Fitting a nanobody to a SpoIIAA-like protein

The nanobody covers a patch of helix and loop on its target, a SpoIIAA-like protein from Aliiroseovarius. The patch mixes exposed hydrophobic side chains with prolines and charged residues. All structures and binding effects described here are inferred by computation, not observed in experiments.

Target sequence: MYTATYFDDQKFLLIRCSAHARFASLTARIAEWVIAIDAPRGRRVLVDLRQLRTIDRPNEGPAEYVQMQRKLLRDYPAASKLALLAPRPEIFVLARIFEQSAQDHVPTEIDVFRNGADALAFLGVAAEDVDDFVRSLGDGRRLD

Starting nanobody: EVQLVESGGGLVQAGGSLRLSCVASGITVSINILAWYRQPPGNERDWVATIWGGITIYADSVKGRFTVSRDNAKNTLYLQMNSLEPEDTATYYCWDFNNKIWGQGTLVTVSS

Co-folded model of the target and the binder:
Amino acid sequence: MYTATYFDDQKFLLIRCSAHARFASLTARIAEWVIAIDAPRGRRVLVDLRQLRTIDRPNEGPAEYVQMQRKLLRDYPAASKLALLAPRPEIFVLARIFEQSAQDHVPTEIDVFRNGADALAFLGVAAEDVDDFVRSLGDGRRLD
Amino acid sequence: EVQLVESGGGLVQAGGSLRLSCVASGITVSINILAWYRQPPGNERDWVATIWGGITIYADSVKGRFTVSRDNAKNTLYLQMNSLEPEDTATYYCWDFNNKIWGQGTLVTVSS
């Protein structure tokens, strides 16, 4: 299950996934919320996968995955940062596949992290704990 | 019926090279997401490298030294390990992400 919350004052988008996901759904959800929101450039995106336990095997081949990603992320806004937080090894590999596939056609800095402090640092946030930081932002607006 | 069989492990001196093989059956190596993991003695399994079509990804500790590749005709995944260090000593496993199947492992020992 995916959720998305945008914090307008901080230009911070939080995407979370828990329990179970389909392989291609990560790209589709990022496209839906990053591109669909009418927000200023320079946003910071955290994709929090810490609670994701299992992923279905892909239905598509690798070439089809890259073509899908290129199509869905065509309008990705420049001058932003995207951090994927995936401490579980299996999920980390999925996040790296996303990052590597996007490298040549998404005009943003993308990186993958196993711990929250490093992910926040990449996004320019000096905090140790993701949940504490998110609570400090107050209310956001849901995009789901 | 999915099976992954690793081979090519052994004893090698630091600075040396070794090539591991993972022969697959019941899957197609050009289609599935395949990975190498390693388990150092007394430690958890650590991810080493992944290959999926033209996508290859490496752990920071092995970048520039290890290369993952495949031979589609032989349905075989390879791990070429160069500039080996004692810290690379581990049992190396082939992993099929699509079916969640491990191989039996092959032991690599790197001596000083």

Numbering runs sequentially along each chain, without an antibody scheme. At the start, binder Ile33 in CDR1 and Trp52 in CDR2 both meet target Phe23, Pro58 and Ile97. Binder Trp47, Thr50 and Ile57 lie along the target helix that includes Phe92 to Gln100, while CDR3 reaches target Ile55, Arg57 and Glu90. Each design is compared with the template, meaning the best design so far.

Q: Is the S30A/G53I/T56R design predicted to be a stronger binder than the template, or a weaker one?

A: A much weaker one, by prediction. Binder Ser30 and Thr56 have no steady target contact, and Gly53 only grazes target Pro62. With all three changed, the nanobody cannot be placed reliably, and this design alone cannot assign blame. The template stays.

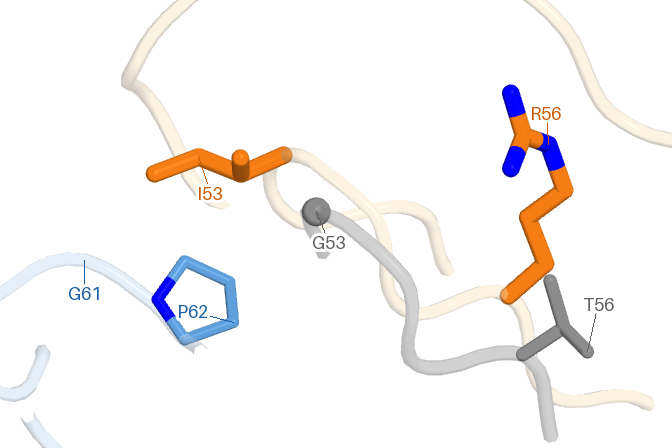
G53I and T56R near target Gly61 and Pro62, with old side chains gray, new ones orange and target residues blue. Each close-up shows one of several predicted models, with close polar atoms joined by dashes; the discussion ignores those that don't recur across predictions.

Q: If we introduce G53I alone, should we expect the binder to improve?

A: No, expect a steep decline. This change is enough to leave the model without a dependable binding position. Glycine may be needed beside target Pro62 because it takes little room, or because it lets CDR2 bend in ways that isoleucine resists. Binder Gly53 is kept.

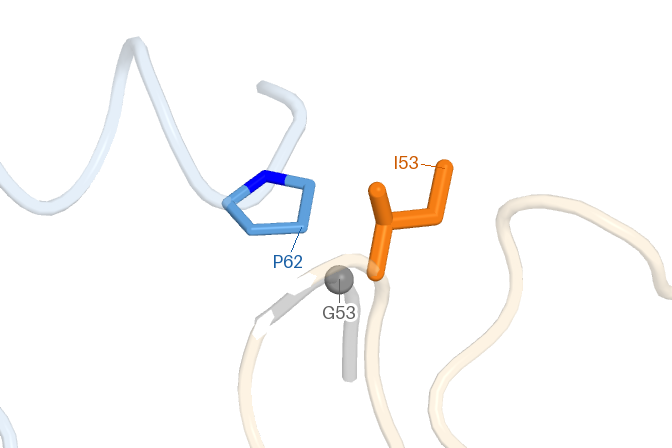
G53I beside target Pro62.

Q: Could I33Y give the binder a tighter hold on the target?

A: No, the predicted hold is far looser. Binder Ile33 rests against target Phe23, Pro58 and Ile97, whereas tyrosine yields no convincing complex. A large ring with a polar tip probably fits this hydrophobic spot poorly. The change is dropped.

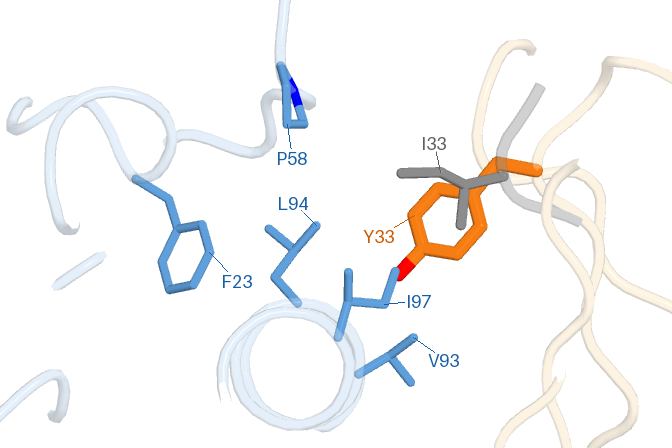
I33Y among target Phe23, Pro58, Val93, Leu94 and Ile97.

Q: What binding outcome is expected for Y58H/F97I relative to the template?

A: Likely improved. Binder position 58 has no steady contact before or after. Binder Phe97 touches target Phe23, Ile55 and Glu90, while the new isoleucine meets Glu90, Val93 and Leu94, where a branched aliphatic side chain may nest better. Binder Trp95 and Trp102 also gain target Pro89, and binder Arg45 forms a backbone hydrogen bond to target Arg114, though binder Ile33 loses target Phe23. Neither change is tested alone, and both enter the template.

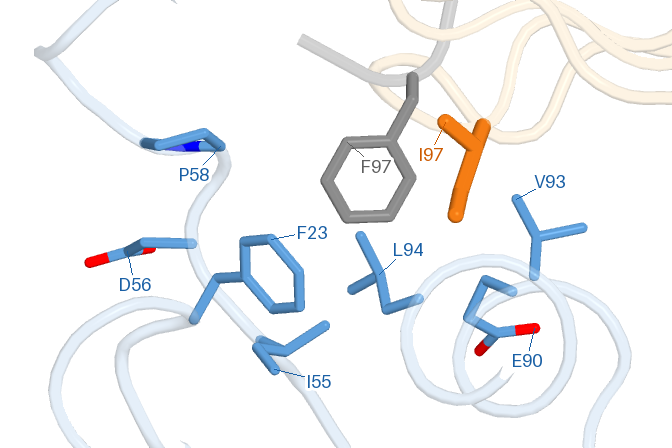
F97I with target Phe23, Ile55, Glu90, Val93 and Leu94.

Q: For binding to the target, is G54S an upgrade or a downgrade?

A: Neither; it is a predicted sideways move. Glycine and serine both just brush target Pro62. Binder Trp52 loses target Phe23 and binder Ile57 loses target Arg96, without evident cost. The template keeps its glycine.

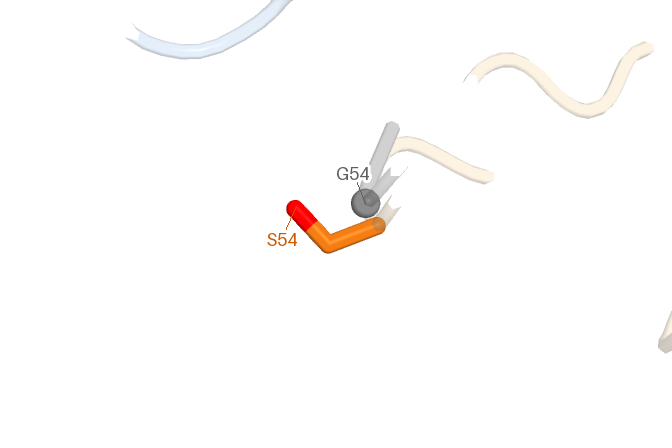
G54S, with no target residue close enough to be drawn.

Q: What happens to binding in the K100Q design?

A: It is predicted to go up. Binder Lys100 lies against target Glu90 and forms a salt bridge with it. Glutamine gives up the bridge, keeps the contact and adds target Ile55, while binder Trp52 loses target Phe23. A neutral amide may be easier to bury beside a hydrophobic residue than a charge is. K100Q joins the template.

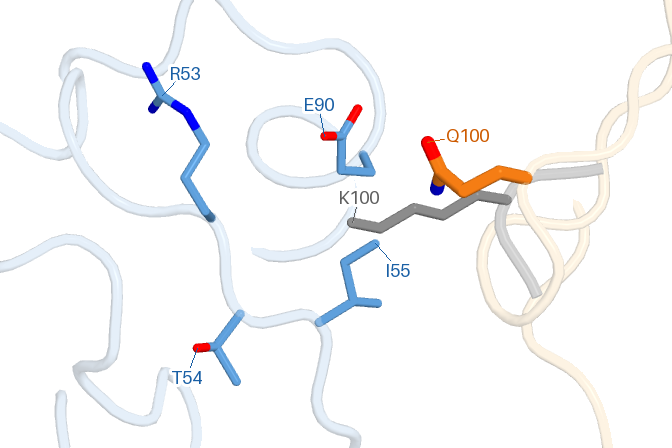
K100Q near target Arg53, Thr54, Ile55 and Glu90.

Q: Which better describes T50E/H58Y: a stronger binder than the template, or a weaker one?

A: A far weaker one, as modelled. Binder Thr50 touches target Val93 and Ile97, but glutamate keeps only Val93 and brings a charge to a hydrophobic surface. Binder position 58, which in this template makes a backbone hydrogen bond to target Gln100, loses that bond. Either effect could contribute, and neither change is kept.

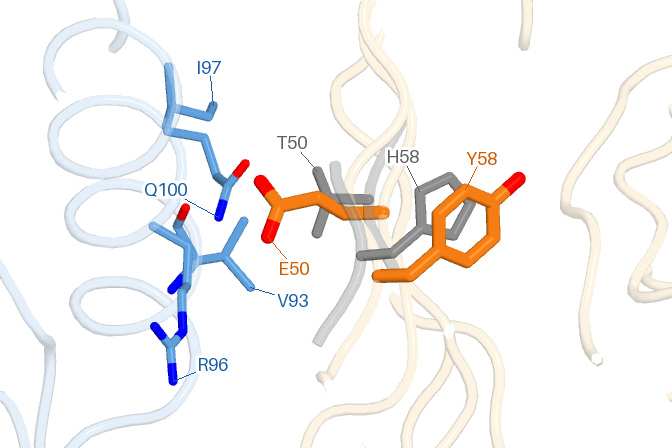
T50E and H58Y with target Val93, Arg96, Ile97 and Gln100.

Q: If we introduce I33V, should we expect the binder to improve?

A: No, expect a decline. Binder Ile33 sits against target Ile97, while valine, one carbon shorter, only skims target Arg57, Val93 and Ile97. Both are branched and hydrophobic, so lost reach is the likely cause. Isoleucine stays.

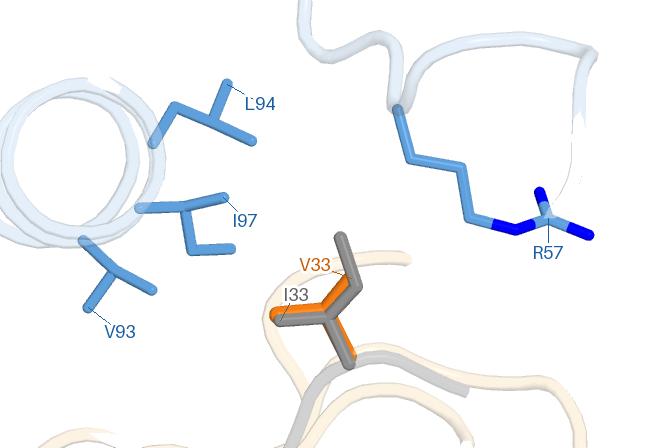
I33V near target Arg57, Val93, Leu94 and Ile97.

Q: Could W52M/A59Y tighten the binder's hold?

A: No, the computed hold is much looser. Binder Trp52 spans target Pro58, Gly61, Pro62, Tyr65 and Ile97, whereas binder Ala59 has no lasting contact. The new design finds no trustworthy placement. Losing the broad indole ring is the likelier cause, though the changes are not separated. Both are discarded.

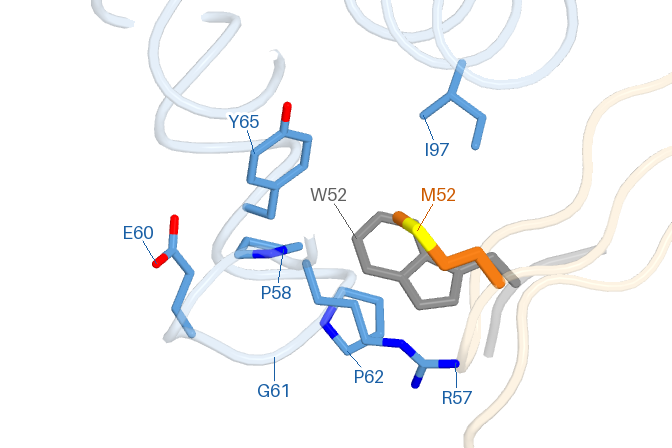
W52M with target Pro58, Gly61, Pro62, Tyr65 and Ile97.

Q: How is I33F/I57T expected to bind relative to the template?

A: Binding is predicted to be severely impaired. Binder Phe33 keeps target Ile97 and adds Arg57 and Leu94, while binder Thr57 keeps target Arg96 and Gln100 but loses Ile97. Binder Ile31 gains target Arg57, yet other contacts disappear, including the salt bridge from binder Glu44 to target Arg114. The ring may shift the nanobody, and threonine offers less hydrophobic surface. The template stands.

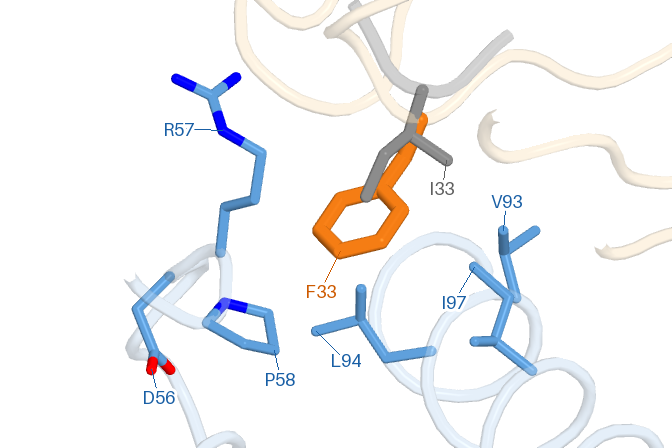
I33F among target Arg57, Pro58, Val93, Leu94 and Ile97.

Q: Is N98Y an upgrade or a downgrade for binding?

A: A predicted upgrade. Binder Asn98 hardly reaches target Arg57. Tyrosine lies against target Ile55 and Arg57 and hydrogen bonds to the backbone of Asp56, so its length and flat ring appear to suit this loop. N98Y is carried forward.

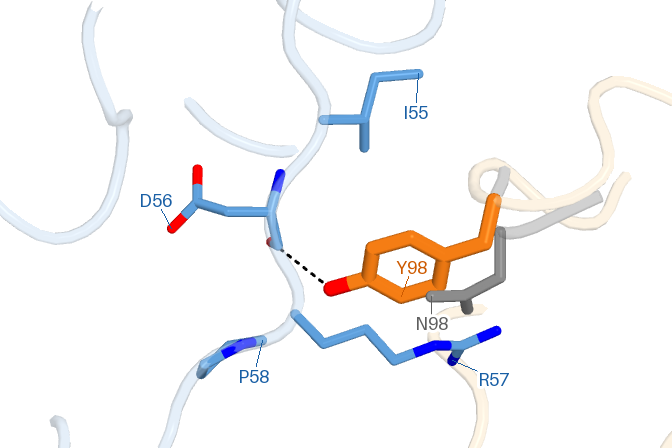
N98Y beside target Ile55, Asp56, Arg57 and Pro58.

Q: What happens to binding with W52T/G53A/Q100S?

A: It is predicted to fall sharply. Binder Thr52 retains only target Pro62 and Ile97 from the tryptophan's footprint. Binder Ala53 still grazes target Pro62, and binder Ser100 loses target Glu90. Neighboring CDR2 contacts also vanish. The shorter side chains at 52 and 100 probably leave gaps, and all three changes are dropped.

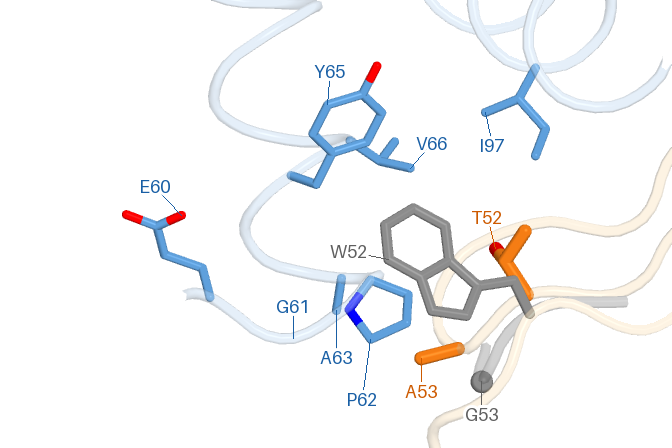
W52T and G53A near target Gly61, Pro62, Tyr65 and Ile97.

Q: Is I33L/G53D/Y98N a stronger binder than the template, or a weaker one?

A: It is predicted to be much weaker. Binder Leu33 still meets target Ile97 and binder Asp53 now presses on target Pro62, but binder Asn98 gives up the tyrosine's loop contacts. Elsewhere, binder Trp52 gains target Arg57, while some packing on target Pro89, Leu94 and Ile97 is lost. Earlier single changes cast suspicion on both removing the glycine and undoing N98Y. The template is unchanged.

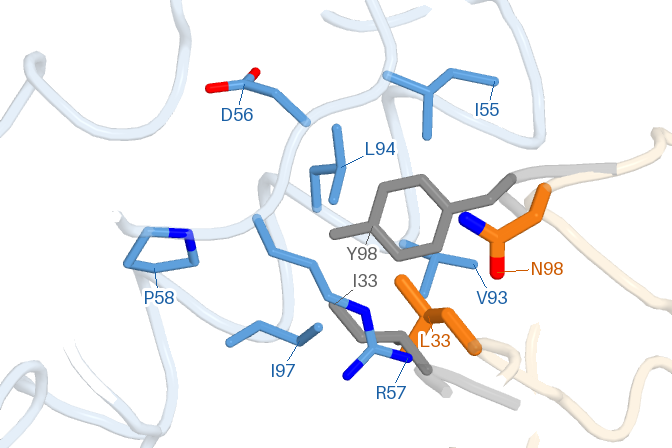
I33L and Y98N with target Ile55, Asp56, Arg57, Leu94 and Ile97.

Q: If we introduce T28D/I55L/H58Y, should we expect the binder to improve?

A: Yes, improvement is expected. Binder position 28 still has no steady contact, position 55 still touches target Pro62, and position 58 keeps its backbone hydrogen bond to target Gln100. These contacts do not explain the gain. Tolerance of H58Y here does suggest that T50E was the earlier problem. All three changes enter the template.

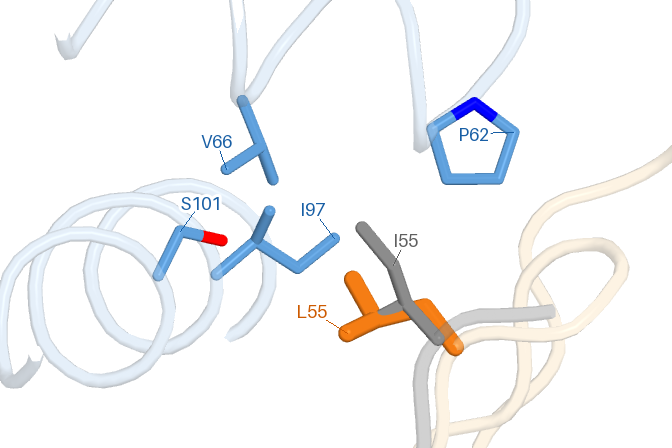
I55L near target Pro62, Val66, Ile97 and Ser101.

Q: Could L55F/Y58T/Y98F give the binder a tighter hold?

A: No, a looser hold is predicted. Binder position 55 trades target Pro62 for Ile97, and binder Thr58 loses the bond to target Gln100. Binder Phe98 keeps target Ile55 and Arg57 and adds Asp56 and Pro58. Binder Trp52 gains target Phe23, while binder Ile97 loses target Ile55. The losses may outweigh the added packing, and the template stays.

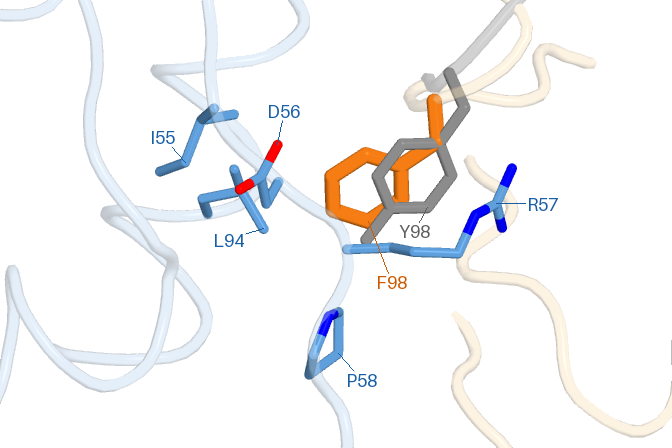
Y98F with target Ile55, Asp56, Arg57, Pro58 and Leu94.

Q: What is the expected outcome of L55N/Y58F/Y98F relative to the template?

A: Binding is predicted to be impaired. Polar Asn55 on the binder only brushes target Pro62 and Val66, while binder Phe58 keeps the backbone bond and Phe98 again spreads along the target loop. Lost leucine packing is a plausible cause. Y98F may also cost something, although the tyrosine's hydrogen bond to target Asp56 is already absent in this template. None of the changes is kept.

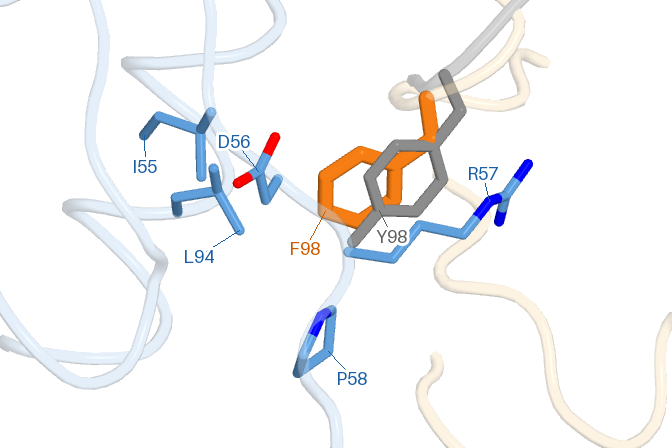
Y98F beside target Ile55, Asp56, Arg57, Pro58 and Leu94.

The best design overall is T28D/I55L/F97I/N98Y/K100Q, with binder position 58 back at its original tyrosine. It is predicted to bind far better than the start, and its interface is modelled with confidence.

Final nanobody: EVQLVESGGGLVQAGGSLRLSCVASGIDVSINILAWYRQPPGNERDWVATIWGGLTIYADSVKGRFTVSRDNAKNTLYLQMNSLEPEDTATYYCWDIYNQIWGQGTLVTVSS

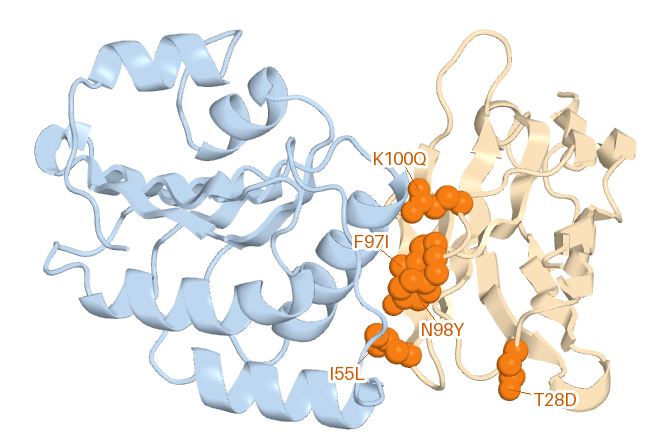
The final complex, with the target pale blue, the binder pale orange and side chains that differ from the start as orange spheres.

The predictions favor a closely fitted, largely hydrophobic cover over target Val93, Leu94 and Ile97. On the binder, that means isoleucine at 33, 57 and 97, uncharged threonine at 50, and broad Trp52 beside Gly53, with Leu55 against target Pro62. In CDR3, they favor tyrosine at 98 on the target loop and neutral glutamine at 100 beside target Glu90. Around this core, binder Tyr37, Trp95 and Trp102 meet target Pro89, while binder Glu44 and Asp46 form salt bridges with target Arg114, though no design changes these positions.

Single changes argue against shortening binder Ile33, replacing it with tyrosine, or putting a bulky residue at 53. Combined changes suggest, less directly, avoiding a charge at binder position 50, a smaller side chain at 52, and polar replacements at 55 and 57.